Designing a minibinder for a DUF6941 family protein

The target is a DUF6941 family protein from Cupriavidus plantarum.

Target sequence: MPDNDRSFNVFYCEDVRLEITGQTSIIGVFNADVNAPSFPVSLPKLCVLVEIETSVDDLLQSLRILVQADSGEVFVDQIVPSEVLAQQSAIASTANFDGLDERRLSFRTQFFVTPFRVAQPTIIRARLLTERGEIKGRALRLSQGDLLPAFGTVTM

Starting binder sequence: SEEEKAAEMAELEAEEARLRAELAELNAEIDRLRAEGSPEAKERAKEVFITFAKTAVKAFIVQLKMKRVRGGPTGRPNFGDFISQYMMAFLNQ

Predicted complex (target, then binder):
């Protein structure tokens, strides 16, 4: 049987832009471990771009996107409307997959957390809840340490 | 024929324009409800967002059909991008 596993990719970044040409630009992608010189730390915005891919033979029946800190703060809790998911079969039948290795659909979206504030070192985690259970994405660990270019100092 | 393709493309272009206008109206309504900020407005904003997202996917499907009429590849469809495209243009706050 072909492997129809769903894939889930997550980018934690400073900005996401739609280019005039239709491409998506992901700007300022953070590494998995990010140091801040002190806490609390604040950014005007954190962007979380998520992408789930499915086979046309394994369409999503439900989808909830969660982004939250181990310290308890919830940044994203979004249910993708079932009305959107119901249109996946029409998308699949309309698309031309000629020359592609697999017949797959992507759902990619981004969330802006404005402002992004974290009071203490923690781990930010992204998860999908689907009709088949949970899919874990990569995490972002925020630690106190020597400054790397990802965050500035916060006084509030 | 070329005449049939032109007629189909014209119909698809008209439908896309109609859907784009609807998306603009829905986005403006979401903006107004967010500015109001009451519990009632927040609940209505959820309902309007459902309609917005559904309409955005319909517009995405029309764009796929237009690519098919032109005879080009559609690639791997990314229906989340289409929703994000409209939301970013109107919901950046």
């Amino acid at each position: 049987m072909p492997d129809n596993d769903r894939s889930f990719n997550v980018f934690y970044c400073e900005d996401v832009r739609l280019e005039i040409t239709g491409q998506t630009s992901i700007i300022g992608v953070f590494n998995a471990d990010v140091n801040a010189p002190s806490f609390p730390v604040s950014l005007p915005k954190l962007c979380v771009l998520v992408e789930i891919e499915t086979s046309v033979d394994d369409l999503l029946q439900s989808l909830r996107i969660l982004v939250q800190a181990d310290s308890g703060e919830v940044f994203v809790d979004q249910i993708v409307p079932s009305e959107v998911l119901a249109q996946q079969s029409a998308i699949a039948s309309t698309a031309n997959f000629d020359g592609l290795d697999e017949r797959r659909l992507s759902f990619r979206t981004q969330f802006f957390v404005t402002p992004f504030r974290v009071a203490q070192p923690t781990i930010i985690r992204a998860r999908l809840l689907t009709e088949r259970g949970e899919i874990k994405g990569r995490a972002l660990r925020l630690s106190q340490g020597d400054l790397l270019p990802a965050f500035g100092t916060v006084t509030m | 024929s070329e005449e049939e393709k032109a007629a189909e493309m014209a119909e698809l272009e008209a439908e896309e324009a109609r859907l784009r206008a609807e998306l603009a109206e829905l986005n403006a309504e979401i903006d107004r409800l967010r500015a109001e900020g009451s519990p009632e407005a927040k609940e209505r904003a959820k309902e309007v967002f459902i309609t917005f997202a559904k309409t955005a996917v319909k517009a995405f499907i029309v764009q796929l059909k237009m690519k098919r009429v032109r005879g080009g590849p559609t690639g791997r469809p990314n229906f989340g991008d289409f929703i994000s495209q409209y939301m970013m243009a109107f919901l950046n706050q």

All structures and binding outcomes here come from computed models, and none has been measured.

1. After L64->H, P77->M and M88->R, does predicted binding go down? Result: Yes, sharply. In the starting binder, L64 in helix 2 rests against target T94, loop residue P77 nestles among target I91, A95, F97 and L105, and M88 in helix 3 meets target Q110 and F112. The variant has no reliable bound model. Polar replacements may suit these greasy contacts poorly, and methionine lacks proline's rigidity, but the effects cannot be separated.

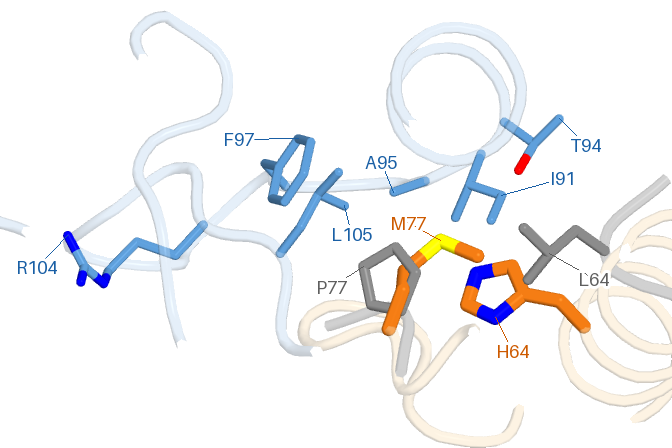
P77->M and L64->H near target I91, T94, F97 and L105, with old side chains gray, new ones orange and target residues blue. In every panel, a dashed line is a polar contact in that particular model; the text follows the consensus of the predictions, so the two can differ.

2. True or false: a variant with V57->Q, I61->S and M88->H is predicted to bind about as well as the running best? Result: False; it fares far worse. Binder V57 and I61 in helix 2 both lean on target I91, and V57 also reaches target V84 and Q87. Making them and M88 polar plausibly leaves hydrophobic target surface poorly covered. No convincing complex emerges.

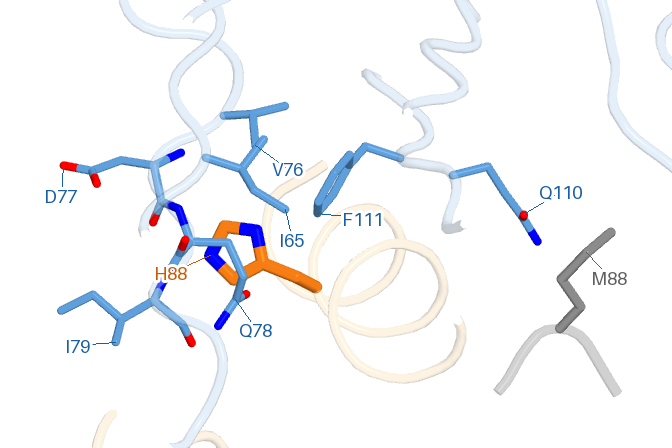
M88->H, overlaid on the earlier design's pose, near target Q78, Q110 and F111.

3. Is F79->L an upgrade for predicted binding? Result: No, it is a large downgrade. The binder's loop residue F79 lies between V84, Q88 and I91 on a target helix and S106 and F107 on a target strand, and its backbone hydrogen-bonds to S106. Leucine is also hydrophobic, yet the model cannot place this variant with confidence. The site seems to need the size or flat shape of the ring.

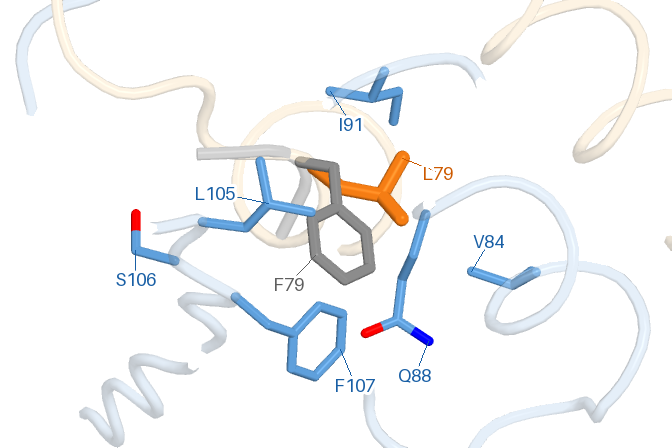
F79->L among target V84, Q88, I91, L105, S106 and F107.

4. Does predicted binding survive K58->Q intact? Result: Yes, and it improves. Binder K58 in helix 2 only grazes target Q87, whereas Q58 makes a hydrogen bond with it involving the backbone. A shorter, neutral side chain may settle more easily beside this target helix, a gain that apparently outweighs the lost contact between binder Q85 and target L18. The edit is carried forward in the new running best.

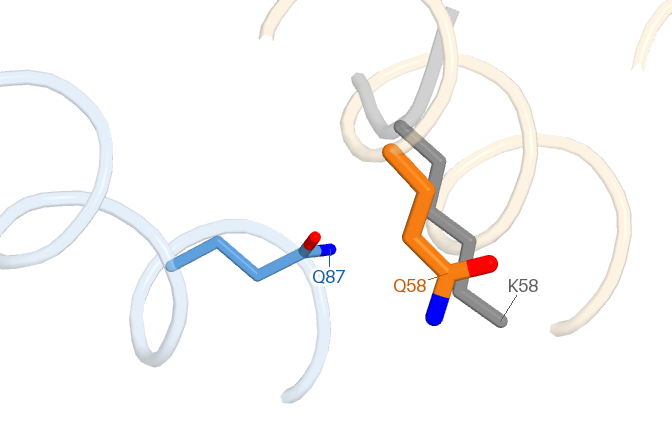
K58->Q beside target Q87.

5. Do K54->R, R68->Y and P73->Q lower predicted binding? Result: Yes, greatly. In binder helix 2, K54 lies against target E83 and hydrogen-bonds with Q87, while R68 bonds to the backbone of target T94 and touches N96. Loop residue P73 hardly reaches the target. The variant yields no trustworthy complex. Tyrosine may be unable to replace arginine's bond, or losing proline may loosen the loop.

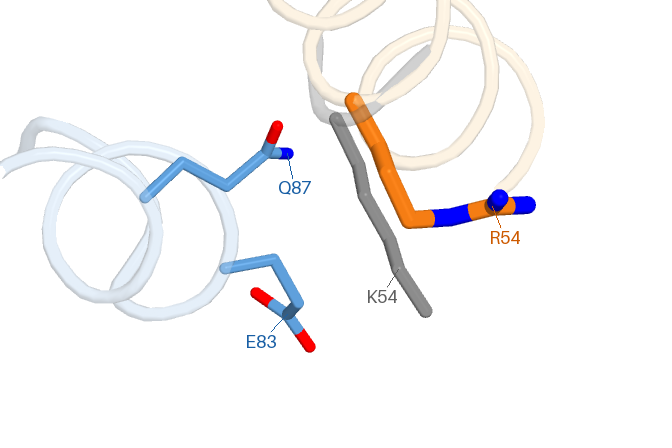
K54->R near target E83 and Q87.

6. True or false: T74->S, R76->K and Y86->F leave predicted binding about equal? Result: False; the variant is worse. In the binder loop, S74 keeps threonine's hydrogen bond to target N96 and adds one between backbones. K76 keeps arginine's salt bridge to target E53 but loses target L105. Position 86 in helix 3 has no lasting contact either way. Elsewhere, binder Q58 loses its bond and F79 and I83 lose some packing, so these conservative swaps may together unsettle the fit.

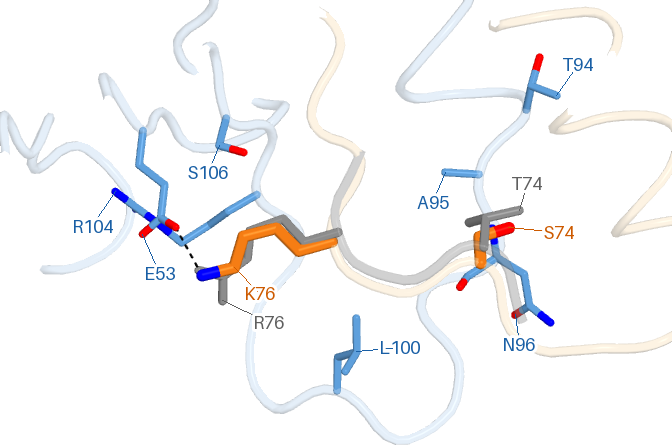
R76->K and T74->S near target E53, A95, N96 and R104.

7. Are I50->Y, K54->Q and I83->V a predicted upgrade? Result: No, they are a downgrade. In binder helix 2, Y50 keeps target P81 but loses E83, while Q54 retains lysine's contacts without its positive charge near that glutamate. In the loop, the smaller V83 still touches target F107 but no longer V84. Binder F49 also leaves target P81. Thinner packing at this end of the target helix may explain the decline.

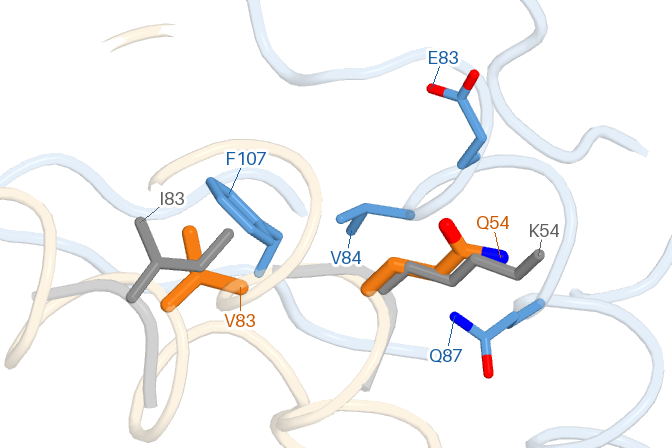
K54->Q and I83->V near target E83, V84, Q87 and F107.

8. Does predicted binding withstand A53->V, F79->H and S84->D? Result: No, it weakens drastically. Binder A53 in helix 2 only brushes target P81 and V84, while S84 in helix 3 hydrogen-bonds to target T109 and touches Q110. No dependable complex is found. Placing a smaller, polar ring in F79's hydrophobic site is a likely cause given step 3, though the added bulk and charge elsewhere may contribute.

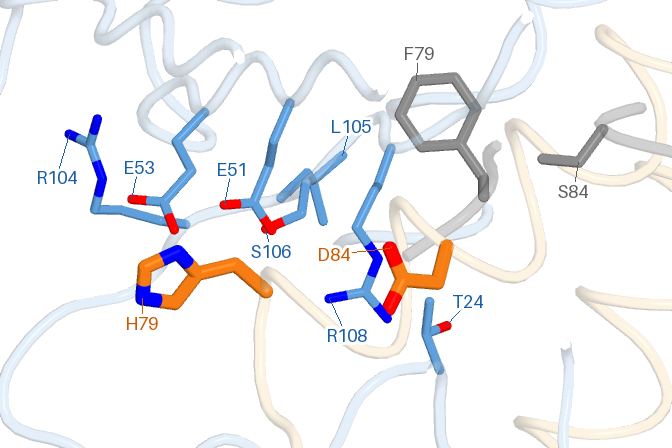
F79->H and S84->D, overlaid on the earlier design's pose, near target E53, R104, S106 and R108.

9. With Q58->K, R68->K and S84->A, is binding expected to fall? Result: Yes, it falls. Restoring binder K58 removes the bond to target Q87. K68 still bonds to the backbone of target T94 but loses N96, and A84 touches target T109 without the hydroxyl to bond with it. Undoing step 4 probably accounts for part of the loss.

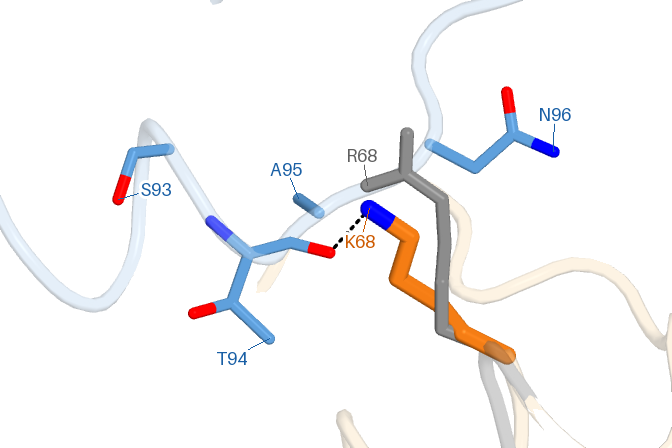
R68->K near target S93, T94, A95 and N96.

10. True or false: L64->A, R76->M and M87->R keep predicted binding level? Result: False; it drops. Binder A64 is too short to match leucine's packing against target I91 and T94. Neutral M76 gives up the salt bridge to target E53, and relief from the like charge of target R104 seems not to compensate. In helix 3, R87 loses methionine's contacts with target Q78 and F111. Any of these losses could matter.

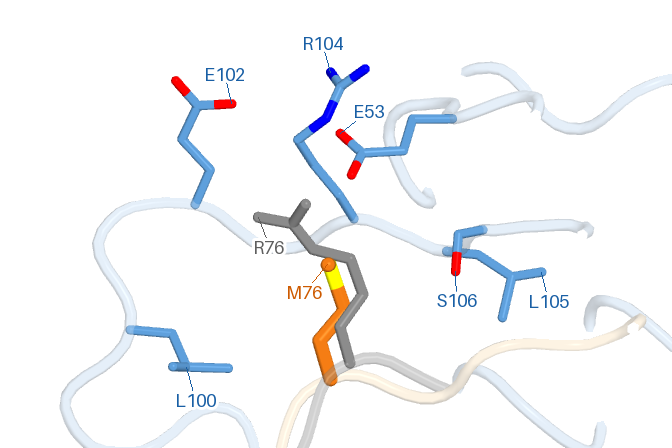
R76->M near target E53, L100, R104 and L105.

11. Is F82->H an upgrade for predicted binding? Result: No, it is a sideways move. The binder's loop residue F82 only skims target V84, and H82 finds no consistent partner. Binder M87, M88 and L91 gain contacts with target F107, F111 and Q78, respectively, without a clear benefit. This peripheral position appears to tolerate a polar ring, but the edit is not kept at this step.

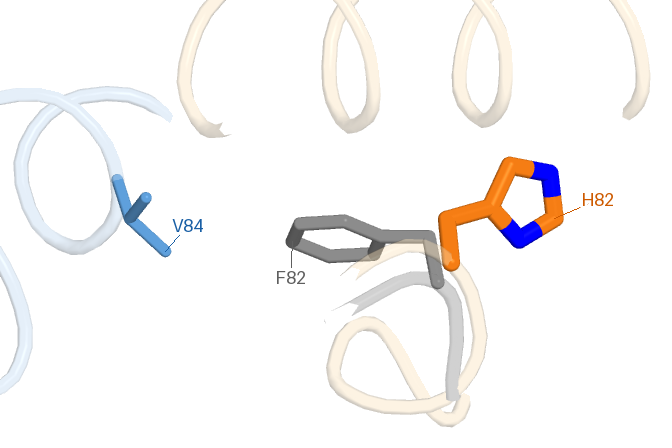
F82->H near target V84.

12. Does predicted binding survive K65->L, R68->W and P77->L? Result: No, it weakens severely. Binder K65 and R68 in helix 2 both meet target T94, and P77 hydrogen-bonds through its backbone to target S106. The variant cannot be positioned reliably. Extra hydrophobic bulk may be a poor trade for arginine's hydrogen bond and proline's hold on the loop's shape.

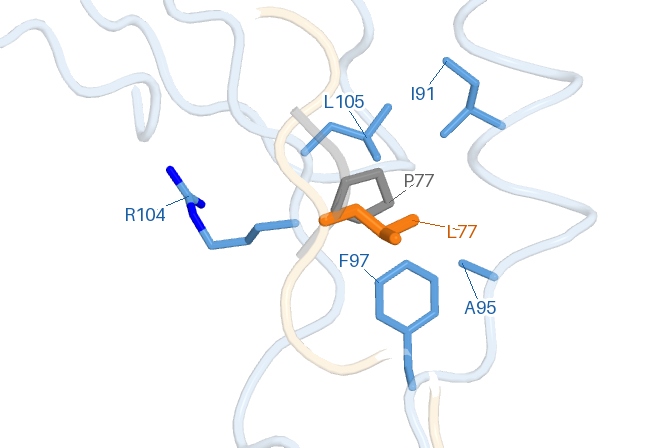
P77->L near target I91, A95, F97 and L105.

13. After R76->K, G80->R and M87->R, does modelled binding go down? Result: Yes, steeply. The binder's loop residue G80 sits just off the target strand from S106 to T109, where arginine could be crowded or repelled by target R108. The model offers no credible complex to check this. K76 and R87 each appeared in milder losses, which casts suspicion on R80 without isolating it.

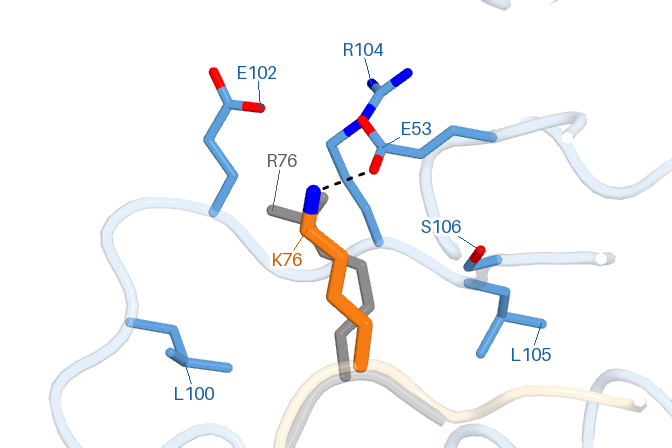
R76->K near target E53, R104 and L105.

14. True or false: the F79->I variant is expected to match the running best? Result: False; it is worse. Binder I79 keeps target I91, F107 and the backbone bond to S106, but loses V84, Q88 and L105. Binder F49, Q58 and M87 lose contacts too. Like leucine, isoleucine seems unable to fill the ring's space, although the contacts do not explain why it does less harm.

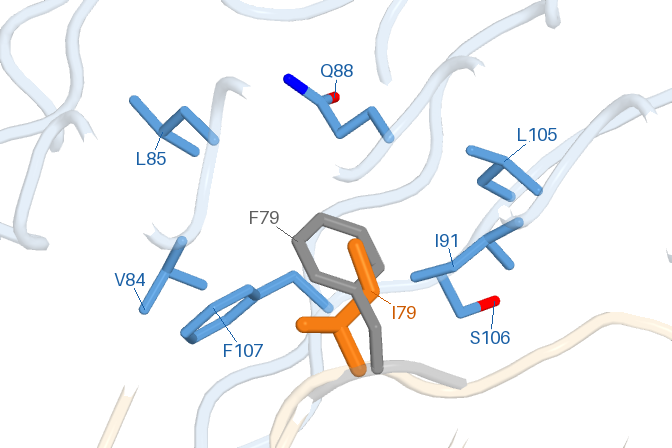
F79->I among target V84, Q88, I91, L105, S106 and F107.

15. Are F49->I, F60->I and P77->N a predicted upgrade? Result: No, they are a major downgrade. The rings of F49 and F60 in binder helix 2 rest on target P81 and I91, respectively. Shrinking both while putting polar asparagine into P77's hydrophobic niche leaves no convincing bound model. Every variant replacing P77 has fared this way, though always with other edits present.

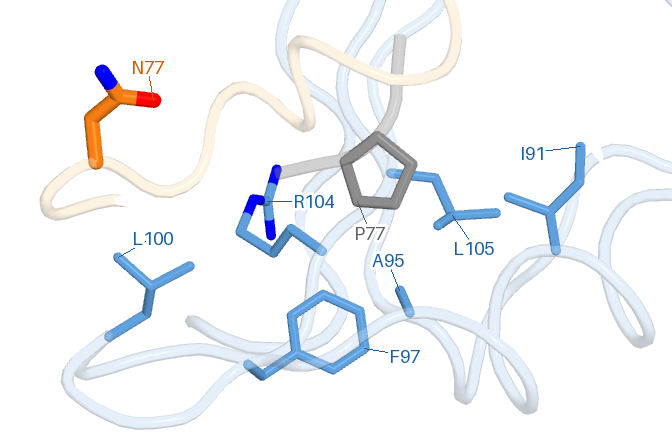
P77->N, overlaid on the earlier design's pose, near target I91, A95, F97 and L105.

16. Does predicted binding survive G72->L, D81->I and F82->H intact? Result: Yes, and it improves. All three lie in the binder loop. L72, like glycine, only brushes target N96. D81, which formed a salt bridge with target R108 in the starting design, barely reaches it in the running best, while I81 makes a backbone hydrogen bond with target T109. H82 now rests on target L18, although binder F49 loses target P81. Since F82->H alone changed little, the gain probably needs at least one other edit, perhaps to reseat the loop. All three are carried forward.

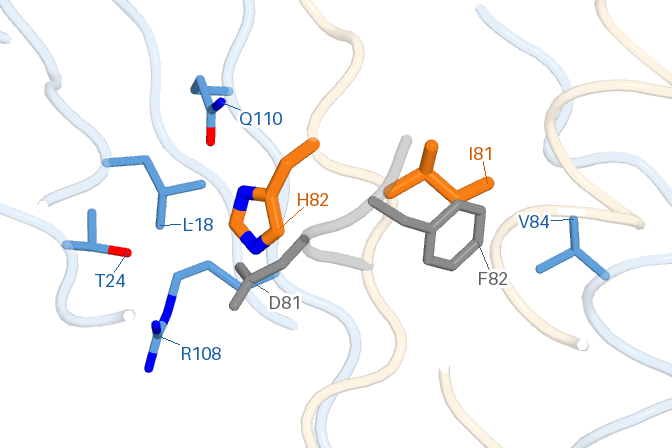
D81->I and F82->H near target L18, V84, R108 and Q110.

The best design overall comes from step 16 and carries K58->Q, G72->L, D81->I and F82->H. It has a confidently modelled interface and is predicted to bind far better than the start.

Final binder sequence: SEEEKAAEMAELEAEEARLRAELAELNAEIDRLRAEGSPEAKERAKEVFITFAKTAVQAFIVQLKMKRVRGLPTGRPNFGIHISQYMMAFLNQ

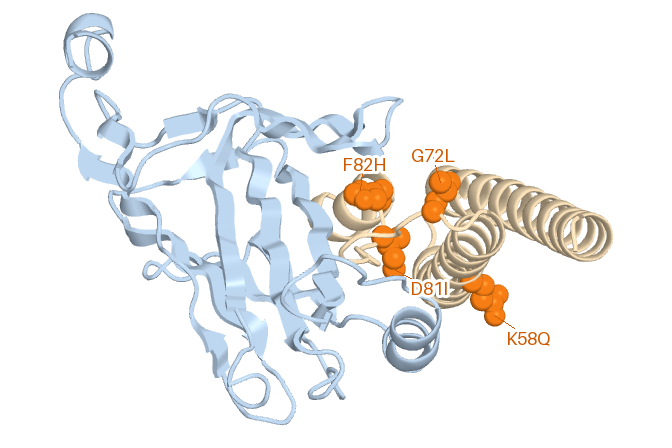
The final complex, with the target pale blue, the binder pale orange and side chains that differ from the start as orange spheres.

The predictions favor a binder that covers the target's hydrophobic surface around V84, I91, L105 and F107 while pairing backbones at S106. The clearest preference is for phenylalanine at binder position 79, supported by single edits. Grouped edits suggest keeping a rigid P77 and hydrophobic V57, F60, I61 and L64 along the target helix, with M87 and M88 against target Q78, F111 and F112.

Around this core, the models favor neutral glutamine at binder position 58 beside target Q87 and, less certainly, R76 paired with target E53 and R68 bonded to the target helix's backbone. Binder L72, I81 and H82 are favored as a set. The predictions discourage shrinking the core side chains or making them polar, replacing P77, and probably putting a bulky positive residue at binder position 80.